# Shaping a nanobody against an EthD domain-containing protein

How does a binder cover greasy side chains when charged ones lie close by? This site on an EthD domain-containing protein from an Acidimicrobiales bacterium poses that problem across helices, strands and loops. Burying nonpolar surface is generally favorable, while burying an unpaired charge is costly.

Target sequence: MVGPDGPAPVEGEGLGDGPVRLIAFVKRREGTTREEFLEHWRDRHGPLIRDTPGLARHIERYEQMAARPGDRSGWDGVAVQQFRSWSDFVGLLSDPAAAAMRADEEAFLDPASTKVVFTADRVVVIGDDALTSDVEMTLDEPVTPLDELSPEGGREPRERSR

Starting nanobody (VHH): QVQLQESGGGLVQAGGSLRLSCAASGRTDSIFLMAWFRQTPGKEREFVAAIFWGDGSTLYADSVKGRLTISRGNAKNTVSLQMNVLKPDDTAVYYCAALVDRGASFTFYWGQGTQVTVSS

A model of the two together, with the target as the first chain:
């Protein structure tokens, strides 16, 4: 296991190295209901990012995961953002459009409470992720049946960024 | 707030060297990385180099790798950009930048810029 200050954020040479993935734990702004928060996040904040070229062009994947009703963690949700490179991460934050994104965050999030983790390489302990990715990228290559290697289903397509 | 002050720009002949410096002041305890960008008229700002504040690791644009070196300076909260084998294409305004971790929001603070001119 790579240590907490491991080389993932800085292992690459130049701006084209490795994906950057971060996970943000968010809390809603004081005075908002859970329903108001989810509606704003899904229907206003997400589309703002998706529909603004200065933001969307830098992002490979953006996922929103609301905390379930009755969750007791104190968090209202988790966002996962993935960038193809550190250059894209820096590009997003240095784009003039980032001001609009930050302004919208202030309308529904408590930014002082948010925590961010930059994650290293993902290790899949149970599940089939690598086979699905390879199948979609190598259409003319044979796929080993799951019953010969493991009981995994290699039928999931790769999801788009949001 | 973080304030940034660049120094060291100027006129240099092609093949020459120049060392830029940038000092950060104010609320510097949440700096995530410091970086240099450059800009020529009519073009977008171009990333040049960054140094991560926690572990000192560096990141370079491909166009400058091997010629430009970012490092922490001798003074507290200072970075330097050593620029070697300069080419006319390196002519630009060079901006120091600090990316500050404000929780959910990472925000760049920018210096005023320093002109580097490389004559042929």
């Amino acid at each position: 296991m790579v240590g907490p200050d491991g080389p993932a954020p800085v292992e690459g040479e130049g701006l084209g190295d490795g994906p950057v993935r971060l996970i943000a734990f968010v809390k809603r702004r004081e005075g908002t209901t859970r329903e108001e928060f989810l509606e704003h996040w899904r229907d206003r904040h997400g589309p703002l990012i998706r529909d603004t070229p200065g933001l969307a062009r830098h992002i490979e994947r953006y996922e929103q995961m609301a905390a379930r009703p009755g969750d007791r963690s104190g968090w209202d949700g988790v966002a996962v953002q993935q960038f193809r490179s550190w250059s894209d991460f820096v590009g997003l934050l240095s784009d003039p459009a980032a001001a609009a994104m930050r302004a919208d965050e202030e309308a529904f999030l408590d930014p002082a409470s948010t925590k961010v983790v930059f994650t290293a390489d993902r290790v899949v302990v149970i599940g089939d992720d690598a086979l699905t990715s390879d199948v979609e990228m190598t259409l003319d290559e044979p796929v080993t049946p799951l019953d010969e290697l493991s009981p995994e289903g290699g039928r999931e397509p790769r999801e788009r960024s949001r | 707030q973080v304030q940034l002050q660049e120094s060291g720009g100027g006129l240099v002949q092609a093949g020459g060297s120049l060392r830029l410096s940038c000092a950060a002041s104010g609320r510097t305890d949440s700096i995530f990385l410091m970086a240099w960008f450059r800009q020529t008229p009519g073009k977008e700002r171009e990333f040049v180099a960054a140094i991560f504040w926690g572990d000192g690791s560096t990141l370079y644009a491909d166009s400058v790798k091997g010629r430009l070196t970012i490092s922490r300076g001798n003074a507290k909260n200072t970075v330097s950009l050593q620029m070697n084998v300069l080419k006319p294409d390196d002519t630009a305004v060079y901006y120091c930048a600090a990316l500050v971790d404000r929780g959910a929001s990472f925000t760049f603070y920018w210096g005023q810029g320093t002109q580097v001119t490389v004559s042929s």

All structures and binding outcomes here are computed, not measured. Residues are numbered sequentially along each chain, not by an antibody scheme. Each round edits the current lead, the best binder so far, and only improvements carry forward.

## The contacts around target Trp86

Round 1. Does the Phe32Ser variant gain or lose affinity compared with the starting design?

Prediction: It loses affinity. Binder Phe32, in CDR1, rests against target Trp86 and Phe118. Serine holds no lasting contact and the binder shifts, suggesting that the ring fills important nonpolar space.

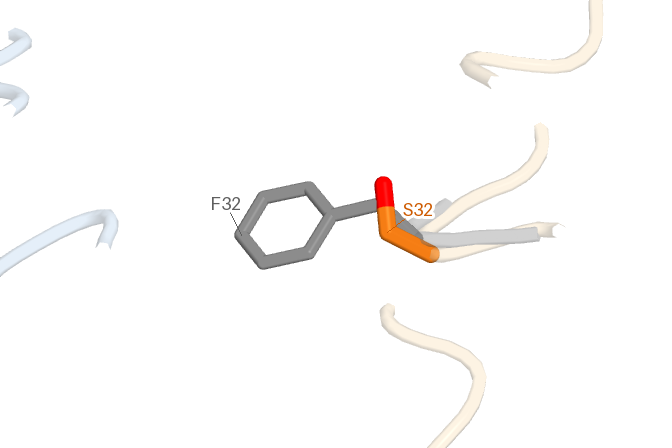
Phe32Ser, with the old binder laid onto the new pose: old side chain gray, new orange, and no target residue (otherwise blue) near enough to draw. Only one of the repeated predictions is pictured each time, with dashes for its possible hydrogen bonds; the discussion ignores those that don't recur across predictions.

Round 2. Do Phe32Ile and Leu59Asn raise binding?

Prediction: They don't; they lower it. Both original side chains touch target Trp86. The variant cannot be placed reliably, so its contacts offer no explanation.

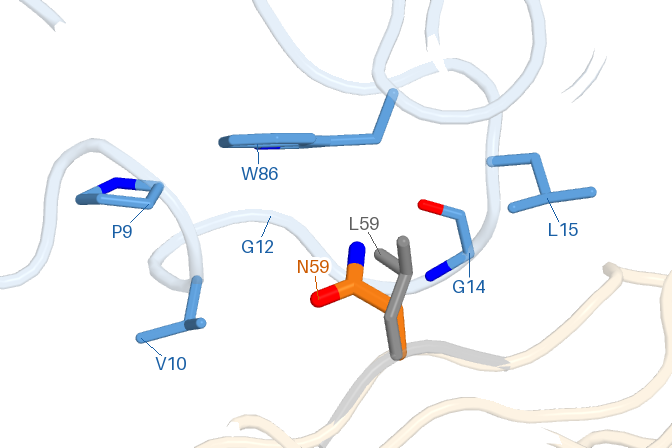
Leu59Asn, laid onto the earlier pose, near target Gly14, Leu15 and Trp86.

## The CDR loops across the site

Round 3. Is the variant with Gly54Glu, Gly103Ile and Ser105Leu an improvement?

Prediction: Yes, and it becomes the current lead. In CDR3, glancing contacts give way to Ile103 against target Ala112 and Leu105 against target Pro111. The backbone of binder Phe106 also gains a hydrogen bond to target Arg102. Binder Glu54 finds no steady partner, so CDR3 may be responsible, though no edit is isolated.

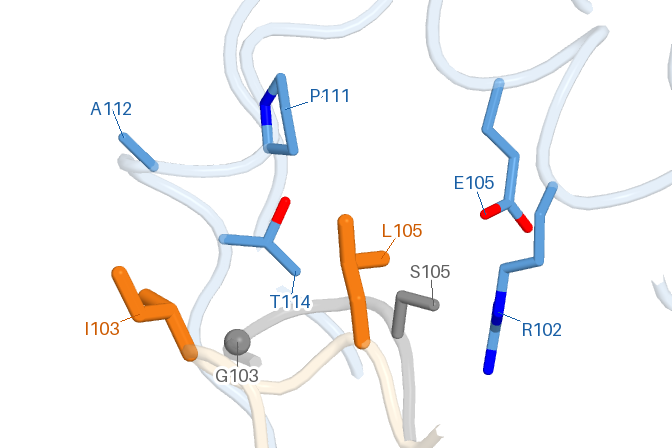
Gly103Ile and Ser105Leu near target Arg102, Pro111 and Ala112.

Round 4. What happens when the binder carries Leu33Tyr, Thr58Arg and Leu59Trp?

Prediction: Binding probably deteriorates sharply. Binder Leu59 lies against target Asp17 and Trp86, while the other two positions only graze the surface. Larger side chains may crowd the interface, but no dependable pose emerges to show it.

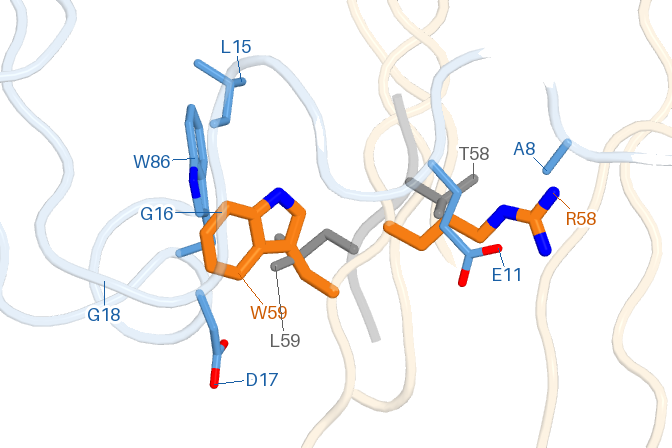
Leu59Trp and Thr58Arg near target Leu15, Asp17 and Trp86.

Round 5. Do Ser57Glu, Thr58Ser and Phe106Pro do anything to binding?

Prediction: Yes, they weaken it greatly. Proline keeps the hydrogen bond to target Arg102 but trades target Phe118 for Leu93. Binder residue 57 leaves target Leu15, although Ser58 bonds to its backbone. Binder Phe32 also loses target Trp86, so reduced aromatic packing is a plausible cause.

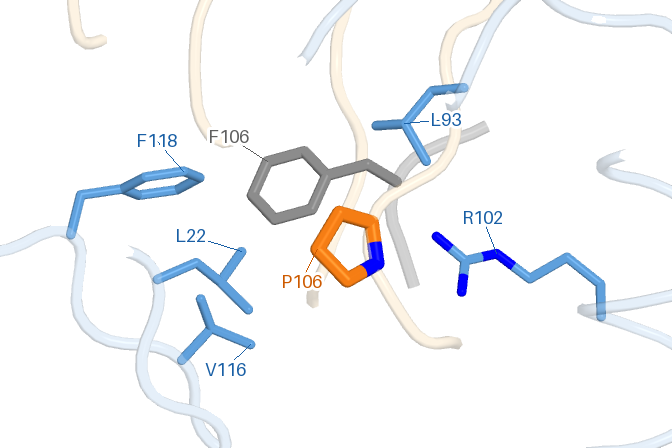
Phe106Pro near target Leu93, Arg102 and Phe118.

Round 6. Is binding enhanced by Phe32His, Gly56Asn and Phe108Pro?

Prediction: No, it is greatly diminished. Binder Phe108 spans target Val90, Leu93 and Ser94, whereas proline reaches only Leu93. Neither His32 nor Asn56 holds onto the target. Losing both phenyl rings probably matters, but their shares cannot be separated.

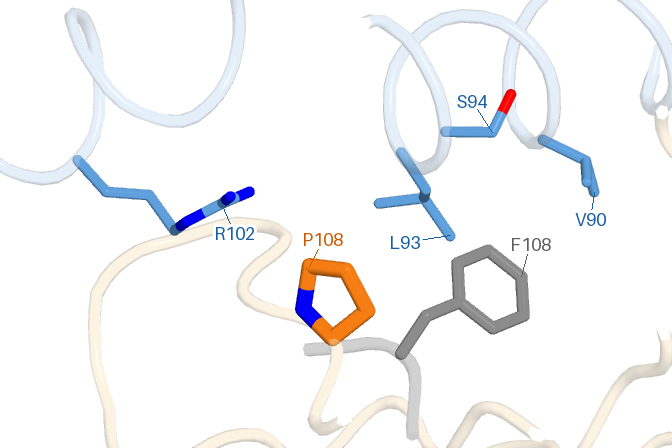
Phe108Pro near target Val90, Leu93 and Ser94.

Round 7. Does the Phe32Tyr variant gain or lose affinity?

Prediction: It loses affinity. Tyrosine keeps target Phe118 but lets go of Trp86, and binder Phe106 loses its hydrogen bond as the pose moves. Even one added hydroxyl seems to suit this nonpolar patch poorly.

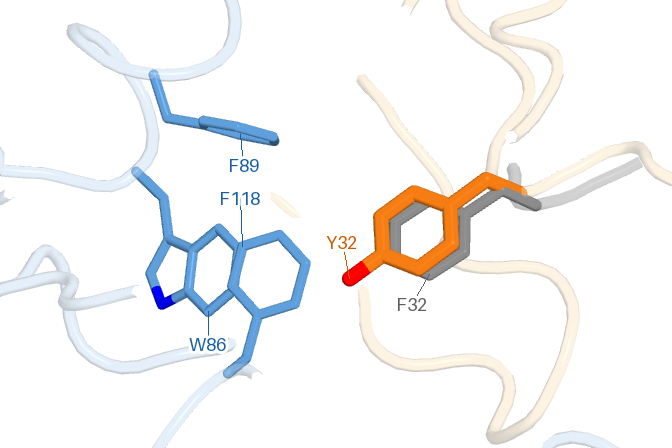
Phe32Tyr near target Trp86, Phe89 and Phe118.

## CDR2 and the CDR3 tip

Round 8. Do Gly56Asn and Ile103Tyr raise binding?

Prediction: They do, and both carry forward. Tyrosine covers target Pro111 as well as Ala112, while binder position 56 still lacks a stable contact. Aromatic rings often stack well on proline, which may explain the gain, although the edits arrive together.

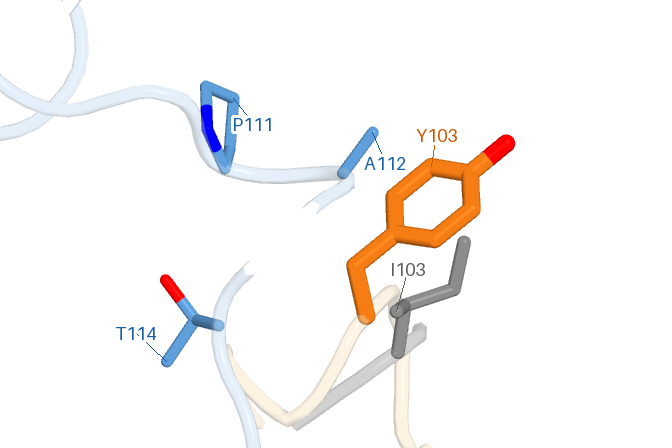
Ile103Tyr near target Pro111, Ala112 and Thr114.

Round 9. Is the variant with Phe52Ile and Asp55Glu an improvement over the current lead?

Prediction: No, it's a large step backward. Isoleucine still meets target Trp86, but the pose changes and binder Ala104 leaves target Lys115. Neither acid at binder position 55 engages steadily. A branched side chain may be a poor substitute for a flat ring here.

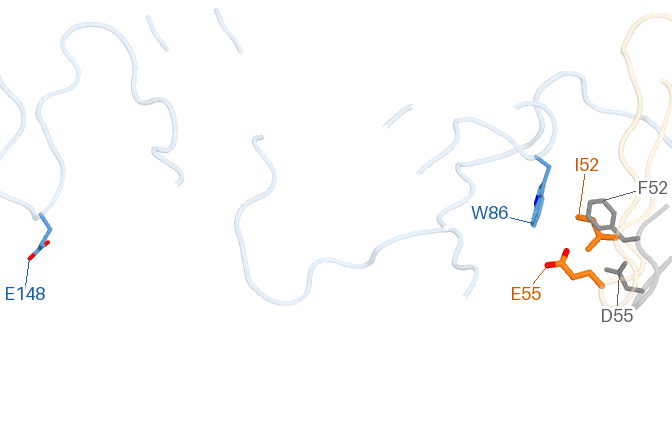
Phe52Ile and Asp55Glu with target Trp86 and Glu148.

Round 10. What happens to binding with Tyr103His?

Prediction: It probably improves, giving a new current lead. The binder repositions, and histidine keeps target Ala112 while giving up Pro111. These contacts do not explain the gain, but they suggest that stacking on the proline is dispensable.

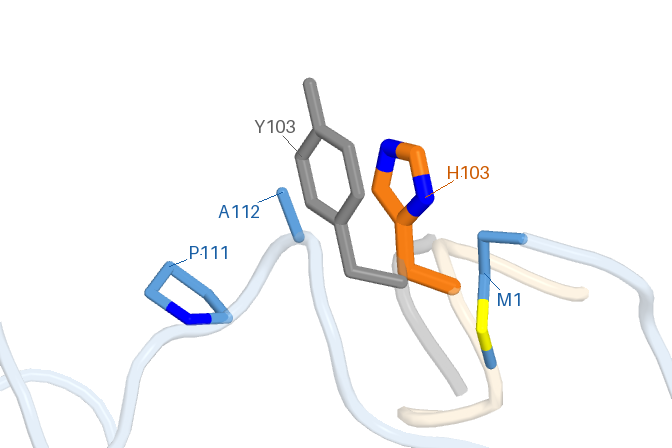
Tyr103His near target Met1, Pro111 and Ala112.

Round 11. Do Phe52Thr and Leu59Tyr affect binding at all?

Prediction: Yes, they weaken it severely. Tyrosine still reaches target Trp86, but binder residues 52 and 32 both lose it, and CDR3 sheds contacts with target Lys115 and Arg102. New packing on target Ser87 and Leu93 apparently cannot compensate.

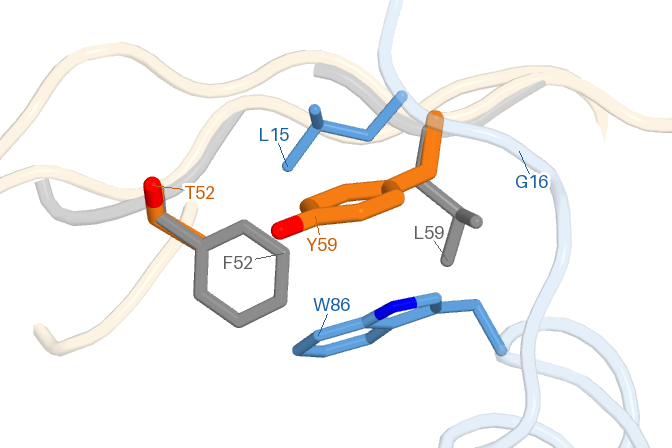
Leu59Tyr and Phe52Thr near target Leu15, Gly16 and Trp86, with the old binder laid onto the new pose.

## CDR3 and the interface rim

Round 12. Is binding enhanced by Asp101Glu?

Prediction: No, it is diminished. Neither acid makes a lasting target contact. In the shifted pose, binder Thr58 gains a backbone hydrogen bond with target Leu15 and binder Phe106 reaches target Leu93, so the contacts leave the loss unexplained.

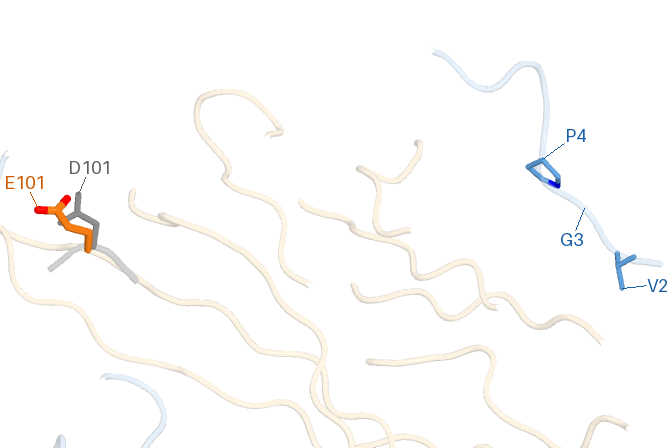
Asp101Glu near target Val2, Gly3 and Pro4.

Round 13. Does the Asp101Ser variant gain or lose affinity?

Prediction: It loses a great deal. Serine also has no steady partner. Binder Phe106 again gains target Leu93, but binder Leu105 slips off target Arg102. An acid here may act indirectly, perhaps by shaping CDR3.

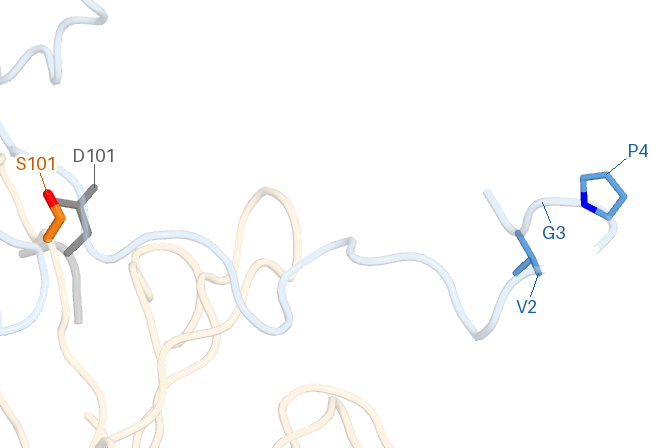
Asp101Ser near target Val2, Gly3 and Pro4.

Round 14. Do His103Gly and Thr107Gln raise binding?

Prediction: They don't; they lower it. Glycine gives up target Ala112 and only brushes Pro111 and Thr114. Glutamine presses more closely on target Arg102, but binder Phe106 loses its hydrogen bond there, and binder Ala104 leaves target Lys115. Either edit could be responsible.

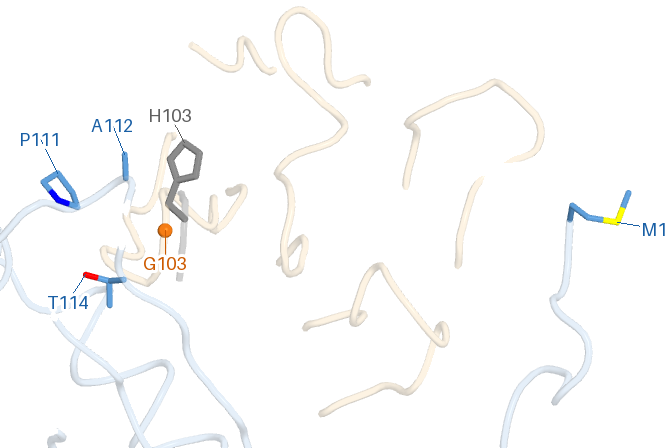
His103Gly near target Pro111, Ala112 and Thr114.

Round 15. Is the variant with Leu33Ile and His103Ser an improvement?

Prediction: No, it's a step backward. Isoleucine skims target Val90 as leucine does, serine retains target Ala112, and binder Phe37 gains target Val90. Nothing in these contacts accounts for the decline.

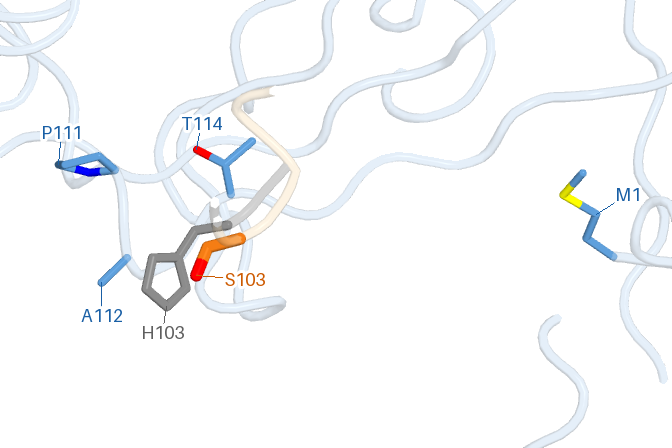
His103Ser near target Pro111, Ala112 and Thr114.

Round 16. What happens when the binder carries Ser57Ile?

Prediction: Binding probably deteriorates. Isoleucine reaches target Leu15, whereas the current lead's serine has no firm contact. The pose also moves, so the added packing may come at a cost to the overall fit.

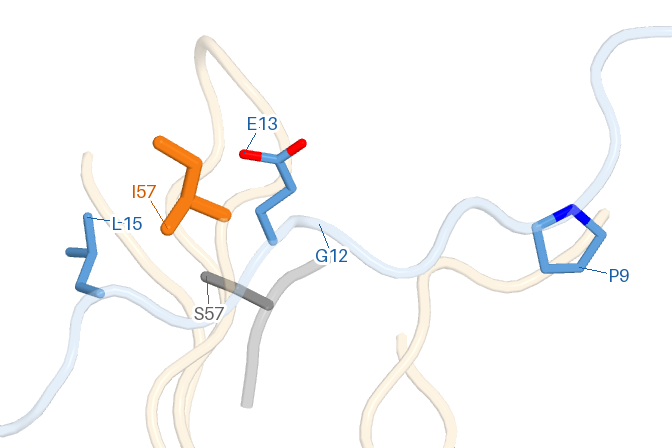
Ser57Ile near target Pro9, Glu13 and Leu15.

Round 17. Do Asp101Glu and His103Gly together do anything to binding?

Prediction: Yes, they strengthen it, and both are kept. Glu101 and Gly103 touch the target only lightly, and packing on target Ala112 is lost. However, binder Ala104 now meets target Ala24 and makes a backbone hydrogen bond to target Thr114, while binder Arg102 forms a salt bridge with target Glu106. Since Asp101Glu alone is unfavorable, glycine makes the difference in this setting, perhaps by letting the loop reseat.

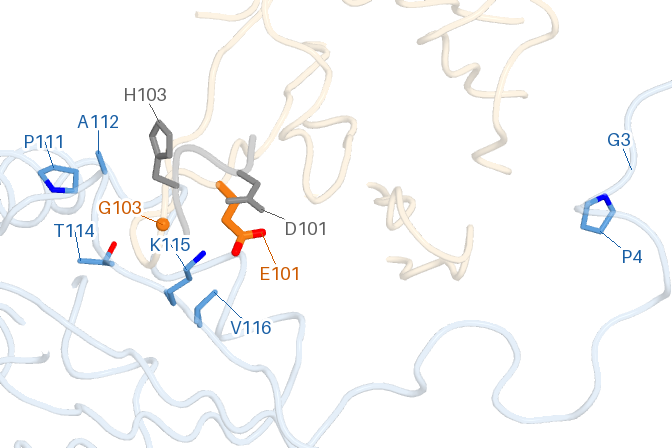
His103Gly and Asp101Glu near target Pro111, Thr114, Lys115 and Val116.

## The whole interface

The best design carries Gly54Glu, Gly56Asn, Asp101Glu and Ser105Leu, with position 103 back at glycine. It is predicted to bind far better than the start, and its interface is modelled with confidence.

Final sequence: QVQLQESGGGLVQAGGSLRLSCAASGRTDSIFLMAWFRQTPGKEREFVAAIFWEDNSTLYADSVKGRLTISRGNAKNTVSLQMNVLKPDDTAVYYCAALVERGALFTFYWGQGTQVTVSS

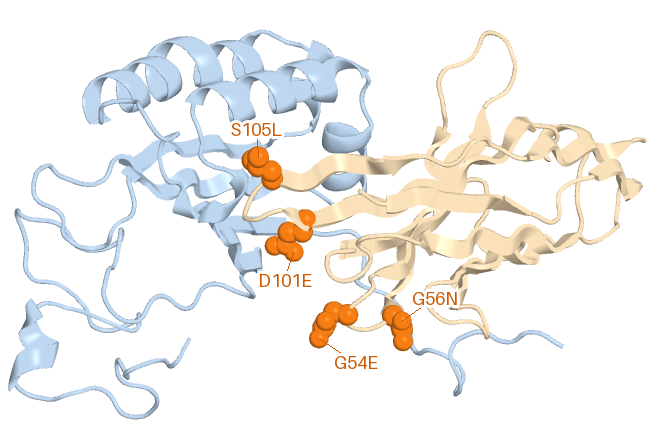
The final complex, with the target pale blue, the binder pale orange and side chains that differ from the start as orange spheres.

What does this target want? The predictions favor a nonpolar, largely aromatic core. Binder Phe32, Phe52 and Leu59 surround target Trp86. Binder Phe106 covers target Phe89, Leu93, Val116 and Phe118, while binder Phe108 lies along the target helix at Val90, Leu93 and Ser94, supported by binder Phe37, Phe47, Leu99 and Trp110.

Beside that core, they favor a closely seated CDR3: small Ala104 against the target's strands, nonpolar Leu105 on target Pro111, and positive Arg102 opposite target Glu106. An acid is preferred at binder position 101, with glutamate favored only alongside Gly103 among the variants tried.

The predictions discourage replacing binder Phe32, even with tyrosine, or putting isoleucine at 57. Combined edits also argue, less directly, against removing the ring at 52, placing proline at 106 or 108, and making 59 polar or bulky. Edits are best judged in context, since an added contact does not guarantee better predicted binding.